# Fitting a nanobody to a Bacteroidales polyketide cyclase

The site on this polyketide cyclase from Bacteroidales posed a problem of shape and solvation. Its loops, with adjoining stretches of strand and helix, were rich in proline and other nonpolar residues, so much of their hydrogen-bonding capacity lay in the backbone. A binder had to cover an uneven, greasy surface while accommodating the polar groups scattered across it.

Target sequence: MTSFESKTVRIAHSSERVFELLSDLSNLERFKGALNAPGNEKLKITGYNKDSLSIEVSPIGSITFRIIDREPNKTIKFEAENSPLPLNLWIQLVSTGENETASRITVKAELNPFIKPMVSKPLQEGVDKMADMLVILPYE

Starting nanobody: QVQLVETGGGLVQPGGSLRLSCTASGFTFSNWFMTWYRQAPGKQRELVAVILIDGETTNYTDSVRGRFTISRDNTKNMVYLQMNSLKPEDTAVYYCNVYRSSSWGQGTQVTVSS

Computed backbone of the complex, before any changes:
Amino acid sequence: MTSFESKTVRIAHSSERVFELLSDLSNLERFKGALNAPGNEKLKITGYNKDSLSIEVSPIGSITFRIIDREPNKTIKFEAENSPLPLNLWIQLVSTGENETASRITVKAELNPFIKPMVSKPLQEGVDKMADMLVILPYE
Amino acid sequence: QVQLVETGGGLVQPGGSLRLSCTASGFTFSNWFMTWYRQAPGKQRELVAVILIDGETTNYTDSVRGRFTISRDNTKNMVYLQMNSLKPEDTAVYYCNVYRSSSWGQGTQVTVSS
């Protein structure tokens, strides 16, 4: 089992607001225009609904992450569907102030030795990019 | 159901070349990593090459690196193995497969004899 952890990001909103938005991914509709902005070409969000997020990550392909566990104000756990790789993803939240949350994204995958060097850099870059996107979401 | 048909094997002298082809059906080919394996008599099946969906990201077992090239055509659902500078040690039945699949075709025999 190989683990990829993002950088830690700081979100200028309470963990309750962050959790509330991320627990229903249909909320990304309010951010639809920015999801397709220039500079986001490597990790493209292609779909979402209440319980799922679909992305394209070159050279891995299309991955749909479905929420399989919600730990209030702390963790949202995802499992990959229709992915060439068996992946789980966690968004972890830690309250660091009244209106401040620290967050990290972790992806775990079972990778054999031939695949690991081919996908490790894209997976690491993907989790870091996803963490950056957490900062700019509309938590209002 | 996954179906895989390997062709292009044959008898060749050391130093020769062969190109293997694999026709795949029963799944969305372009969404999956493709592989070549081989099995020599009395040995376990071993991974030879892997290609990701972009058709450019590849890896090889050390014994074939620099001599074999994996490629794919997502419009035709084909995967290929170009084998150059063949050695007697490359003698085996060659199989293509989908990464993480347990379904196998019949394979194609490659014999390199001096």

Residues were numbered sequentially along each chain, without an antibody numbering scheme. All structures, and every gain, loss or tie in binding, were computed rather than measured.

In the starting model, the binder's CDR1 lay against target Ser83, Pro84 and nearby nonpolar residues. CDR2 covered target Pro59 to Gly61 along with Phe114, Ile115 and Met118, while CDR3 reached target Ser83, Pro86, Asn112 and Ile115. This design was the first baseline, meaning the best design so far, on which each trial was built.

## Trial 1: Tyr99Asp/Arg100Asn

For predicted binding to the target, Tyr99Asp/Arg100Asn was very harmful. In CDR3, Tyr99 had hydrogen-bonded to target Asn112 and rested against Ile115, while Arg100 had bonded to the backbone of target Ser83 and leaned on Pro86. The shorter replacements lost those bonds and only grazed Ile115 and Pro86. Reduced reach probably contributed, but the effects of the edits could not be separated. Neither was kept.

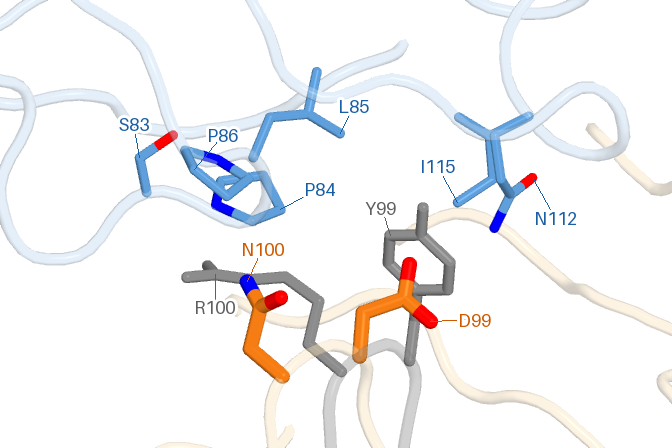
Tyr99Asp/Arg100Asn near target Ser83, Pro86, Asn112 and Ile115, with old side chains in gray, new ones in orange and target residues in blue. In every panel, a dashed line is a polar contact in that particular model; the discussion ignores those that don't recur across predictions.

## Trial 2: Arg100Trp

After Arg100Trp, modelled binding deteriorated sharply. Arginine had reached the backbone of target Ser83 and the ring of Pro86, whereas the tryptophan variant could not be placed reliably on the target. There were thus no new contacts to interpret, although a rigid indole may have fitted poorly where a flexible, charged chain had lain. Arg100 stayed.

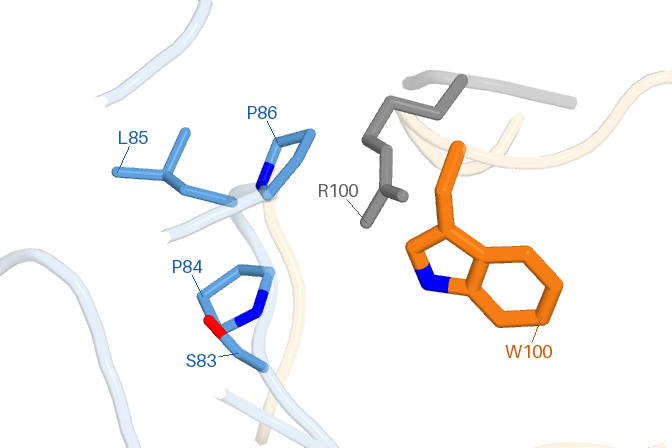
Arg100Trp beside the target loop from Ser83 to Pro86.

## Trial 3: Ile53Phe

The binder with Ile53Phe was predicted to underperform the baseline by a wide margin. In CDR2, Ile53 had sat against target Ile60 and Gly61. Phenylalanine kept those partners and spread onto target Ser58 and Pro59, so lost contact did not explain the result. The ring may have been too bulky to settle so close to the target backbone. The edit was dropped.

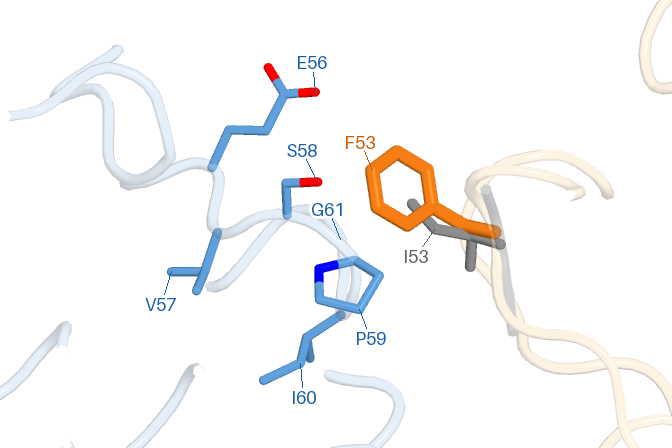
Ile53Phe alongside target residues Glu56 to Gly61.

## Trial 4: Asn31Tyr

In the Asn31Tyr variant, the computed interaction with the target was essentially preserved. Like asparagine, tyrosine at this CDR1 position only brushed target Pro84, and elsewhere binder Phe33 lost touch with target Val119. The added ring apparently found no useful surface to cover, and the baseline was unchanged.

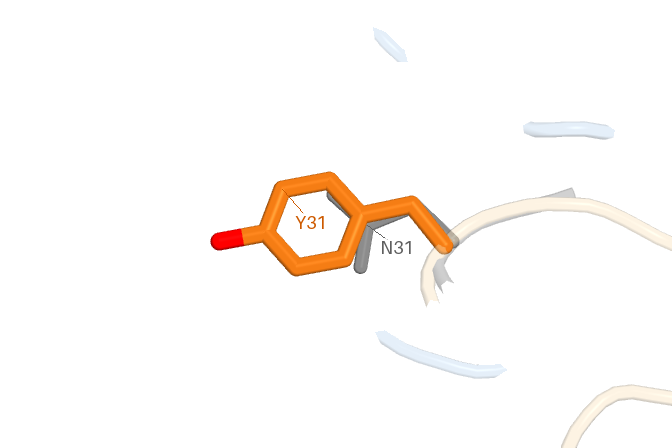
Asn31Tyr on the binder, with no target residue close enough to be drawn.

## Trial 5: Val50Asn

Val50Asn was severely harmful to predicted binding. Val50 of CDR2 had nestled among target Phe114, Ile115 and Met118, and the variant gave no dependable binding arrangement. Asparagine is close to valine in size, so polarity was the likelier cause: an amide buried among those side chains would give up water without finding good hydrogen-bond partners. Val50 was retained.

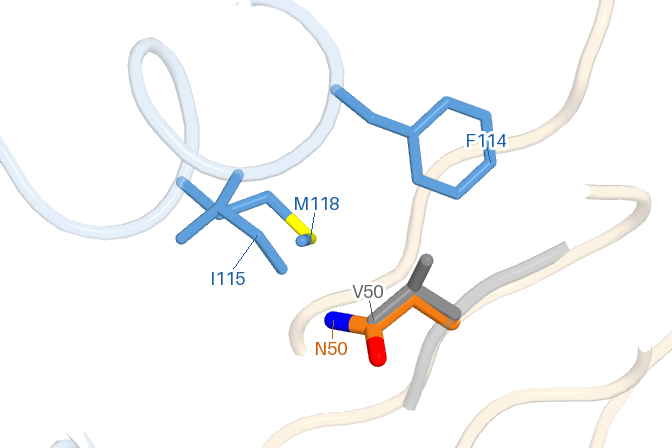
Val50Asn facing target Phe114, Ile115 and Met118.

## Trial 6: Leu52Lys/Tyr99Gly

Computed binding after Leu52Lys/Tyr99Gly deteriorated greatly. Leu52 of CDR2 had bridged target Pro59 and Met118, and Tyr99 of CDR3 had engaged target Asn112 and Ile115. The variant's position on the target was too uncertain to assign contacts. A charge on a nonpolar patch, the loss of an aromatic side chain, or both could have been responsible. The pair was discarded.

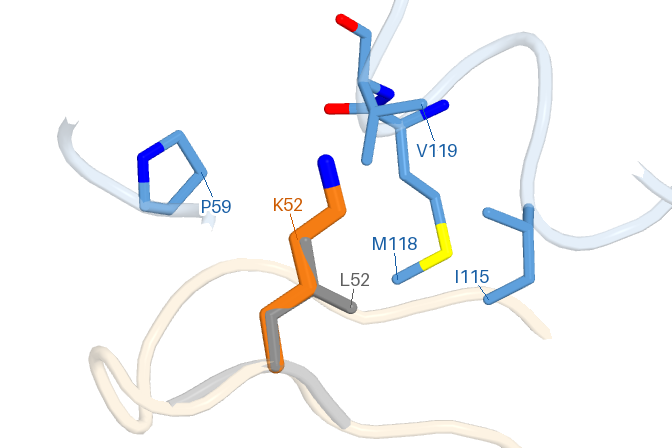
Leu52Lys near target Pro59, Ile115, Met118 and Val119, with the variant superimposed on the earlier design's pose.

## Trial 7: Asn31Tyr/Asp54Leu

With Asn31Tyr/Asp54Leu, the binder was expected to underperform the baseline. Binder Tyr31 again only skimmed target Pro84. In CDR2, Asp54 had rested on target Pro59, but leucine found no lasting partner. Because Asn31Tyr alone had been neutral, Asp54Leu was the probable cause, perhaps because it left a greasy side chain facing water. Neither edit was carried forward.

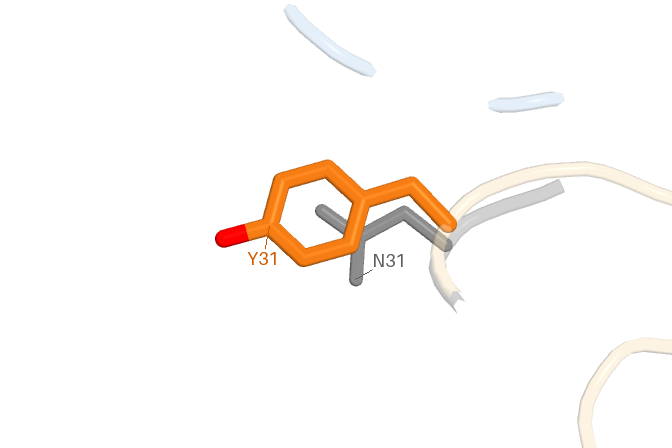
The Asn31Tyr edit of this pair, with no target residue near enough to appear.

## Trial 8: Asp54Asn

In the Asp54Asn variant, the modelled interaction was about as strong as before. Contact with target Pro59 became marginal, and binder Phe33 drew away from target Val119. Set beside the leucine result, this suggested that a small polar residue suited position 54 and that its negative charge was dispensable. The baseline kept Asp54.

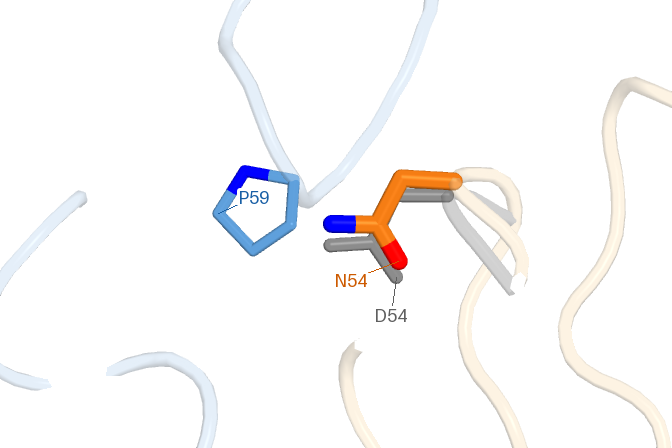
Asp54Asn next to target Pro59.

## Trial 9: Phe33Arg

For computed binding, Phe33Arg was highly damaging. Phe33 of CDR1 had occupied the middle of the site, against target Ile60, Pro84, Leu85, Ile115 and Val119. With arginine, no trustworthy complex emerged. This nonpolar hollow offered no countercharge, so burying a guanidinium group there was probably costly. The edit was rejected.

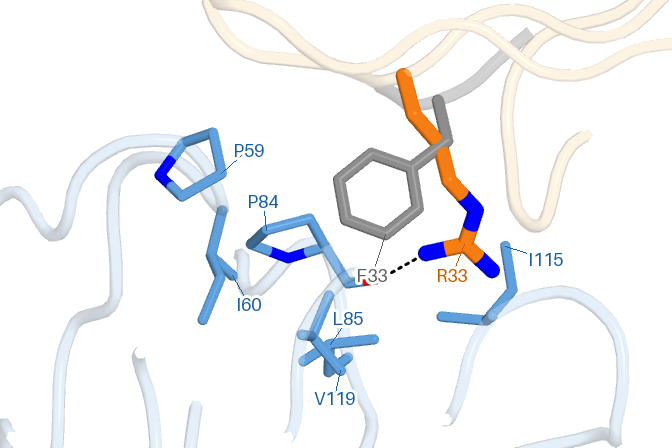
Phe33Arg among target Pro59, Ile60, Pro84, Leu85, Ile115 and Val119.

## Trial 10: Tyr99Arg

After Tyr99Arg, predicted binding deteriorated. Where tyrosine had met target Asn112 and Ile115, arginine turned toward another target loop, hydrogen-bonding to the backbone of Ser83 and Pro84 and lying along Pro84 to Pro86. Binder Trp32 gained contact with target Asn82, but binder Arg100 lost target Pro86. The new bonds apparently did not repay what was given up, and Tyr99 remained.

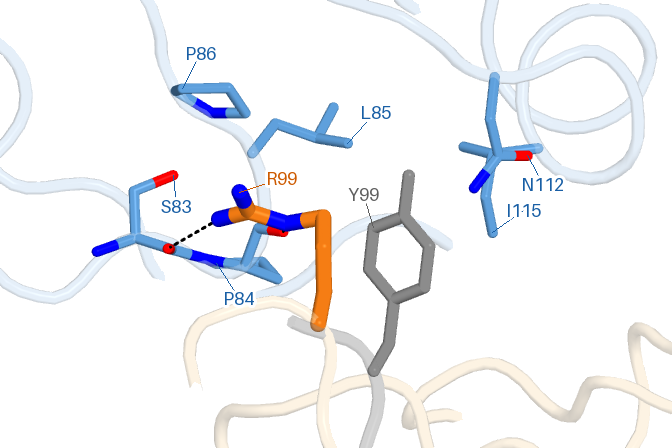
Tyr99Arg with target Ser83 to Pro86, Asn112 and Ile115.

## Trial 11: Asn31Arg

The binder with Asn31Arg was predicted to outbind the baseline. Asparagine had only grazed target Pro84, and the longer arginine also came lightly against target Ser62 and Asn82, while binder Phe33 lost contact with target Val119. Such faint contacts did not fully explain the gain, though arginine may have reached a polar rim that asparagine and tyrosine had missed. This variant became the baseline.

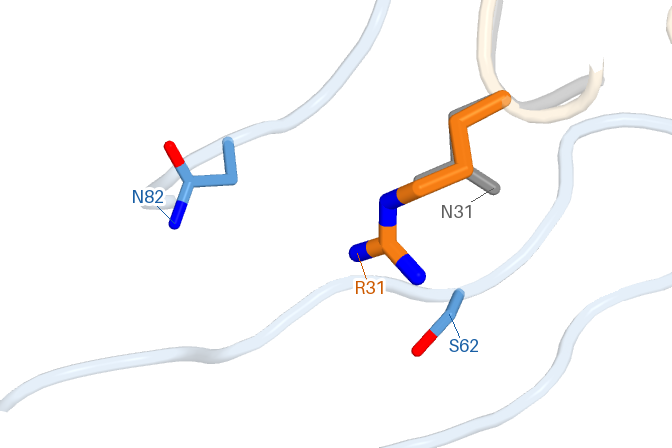
Asn31Arg near target Ser62 and Asn82.

## Trial 12: Ile53Val

In the Ile53Val variant, the computed interaction was strengthened. Isoleucine had lain against target Ile60 and Gly61. Valine kept the Ile60 contact, and its backbone formed a hydrogen bond with the backbone of target Pro59. Trimming the side chain plausibly let the main chains approach, which also fitted the poor showing of the larger phenylalanine. Val53 joined Arg31 in the baseline.

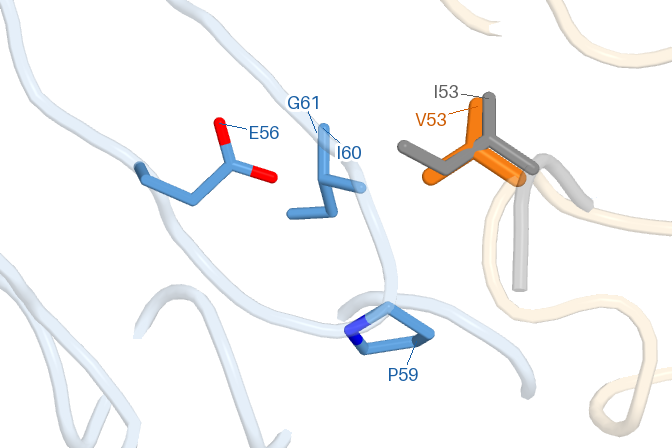
Ile53Val beside target Glu56, Pro59, Ile60 and Gly61.

## Trial 13: Phe33Trp/Glu56Lys

For modelled binding, Phe33Trp/Glu56Lys was beneficial. Binder Trp33 filled the hollow originally held by phenylalanine, touching target Ile60, Pro84, Leu85, Ile115 and Val119. It also hydrogen-bonded to the Ile60 backbone, as an indole NH can and a phenyl ring cannot. Nearby, binder Val53 gained contact with target Gly61.

Position 56 in CDR2 had no persistent target contact as either glutamate or lysine. The contacts therefore pointed toward tryptophan, but the charge reversal could also have contributed, and neither edit was tested alone. Both entered the baseline.

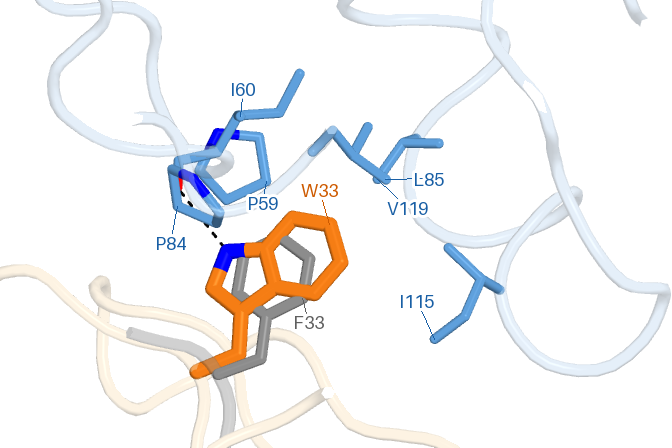
Phe33Trp among target Pro59, Ile60, Pro84, Leu85, Ile115 and Val119.

## Trial 14: Thr58Ser

Predicted binding after Thr58Ser remained comparable. At this CDR2 position, threonine and serine both made only glancing contact with target Met118, so the lost methyl group seemed to have done little at the interface. Thr58 was kept.

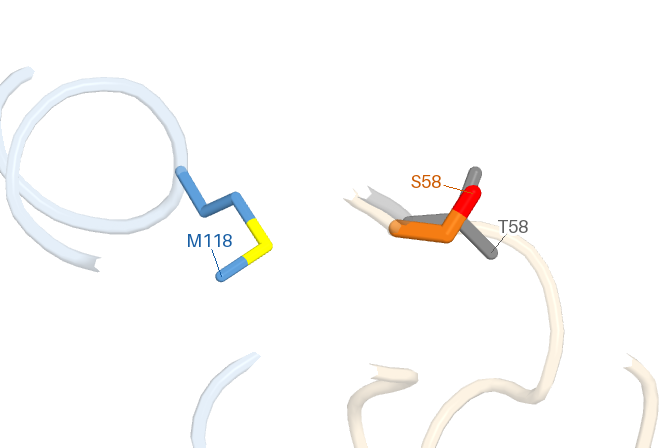
Thr58Ser near target Met118.

## Trial 15: Arg100Lys

The binder with Arg100Lys roughly matched the baseline in computed binding. By this stage, Arg100 rested on target Pro86 without its earlier bond to Ser83. Lysine left Pro86 and just brushed target Glu110. Given the tryptophan result, flexibility or positive charge may have mattered more here than any particular contact. The edit was not adopted.

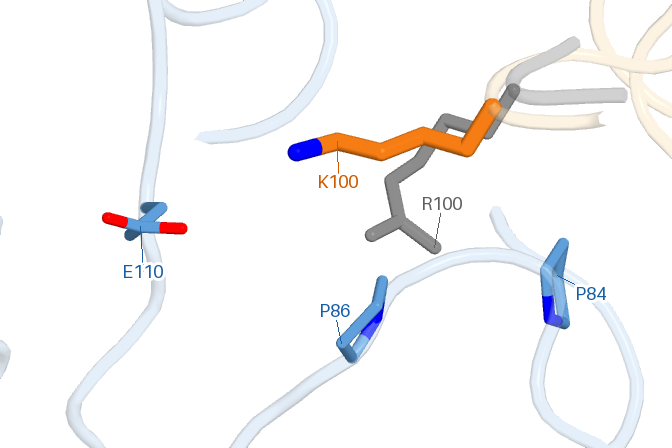
Arg100Lys with target Pro84, Pro86 and Glu110.

## Trial 16: Val53Thr/Asn59Met

In the Val53Thr/Asn59Met variant, the predicted interaction was greatly weakened. Binder Thr53 kept valine's contact with target Gly61 and added hydrogen bonds to the backbone of target Pro59 and Ile60. Also in CDR2, Met59 still lay against target Phe114 and Met118 but lost asparagine's bond to the Phe114 backbone. That loss, or the cost of burying threonine's hydroxyl, may have outweighed the new bonds, but the trial could not distinguish them. The baseline stood.

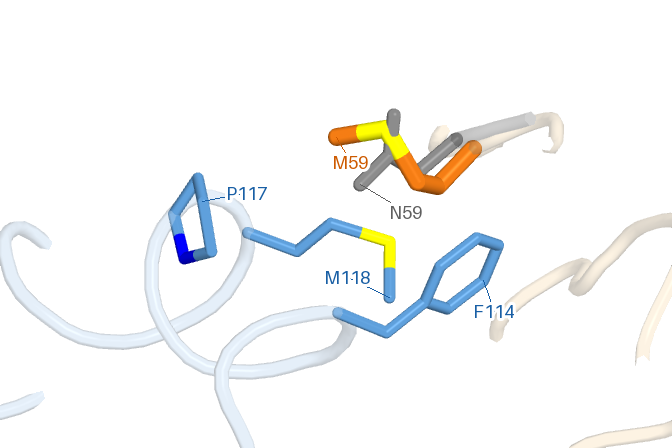
Asn59Met facing target Phe114, Pro117 and Met118.

## The final design

The best design came from trial 13 and carried Asn31Arg/Phe33Trp/Ile53Val/Glu56Lys. Its predicted binding was far better than that of the start, and its interface was modelled with confidence.

Final sequence: QVQLVETGGGLVQPGGSLRLSCTASGFTFSRWWMTWYRQAPGKQRELVAVILVDGKTTNYTDSVRGRFTISRDNTKNMVYLQMNSLKPEDTAVYYCNVYRSSSWGQGTQVTVSS

In the final model, binder Arg31 hydrogen-bonded to the backbone of target Asn82. The earlier bonds from binder Val53 to target Pro59 and from binder Tyr99 to target Asn112 were absent, so neither appeared essential.

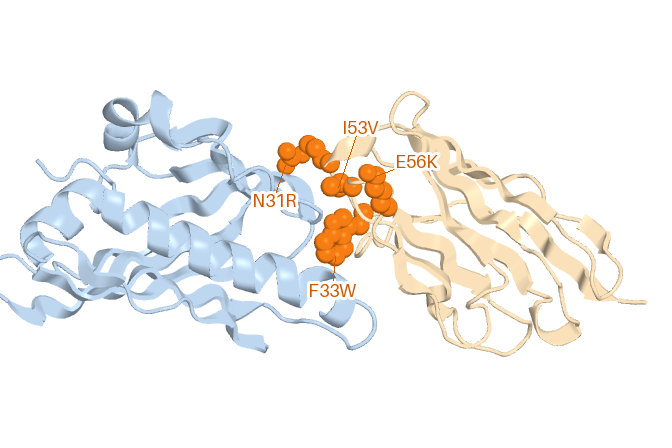
The whole final complex, with the target in pale blue, the binder in pale orange and the side chains that differ from the start as orange spheres.

## What this target wants from a binder

The predictions favored a nonpolar core built around an aromatic residue at binder position 33, where tryptophan both filled the hollow and bonded to the backbone of target Ile60. Around it, binder Leu47, Val50, Leu52 and Thr57 together covered target Pro59, Phe114, Ile115 and Met118. Binder Trp32 lay along target Asn82 to Pro84, and binder Tyr99 met target Ile115. Positions 32, 47 and 57 were never varied, so their roles rested on the models alone.

At the binder's rim, the predictions favored a long hydrogen-bond donor at 31, compact valine at 53, a small polar residue at 54, and arginine or lysine at 100. Less directly, they supported keeping binder Asn59 for its bond to the target backbone.

They disfavored polar or charged side chains at positions 33 and 50, replacing the ring at 99, bulky aromatics at 53 and 100, and probably leucine at 54. Extra contacts or hydrogen bonds alone did not ensure better predicted binding: the favored designs reached the target's backbone while keeping its nonpolar surface covered.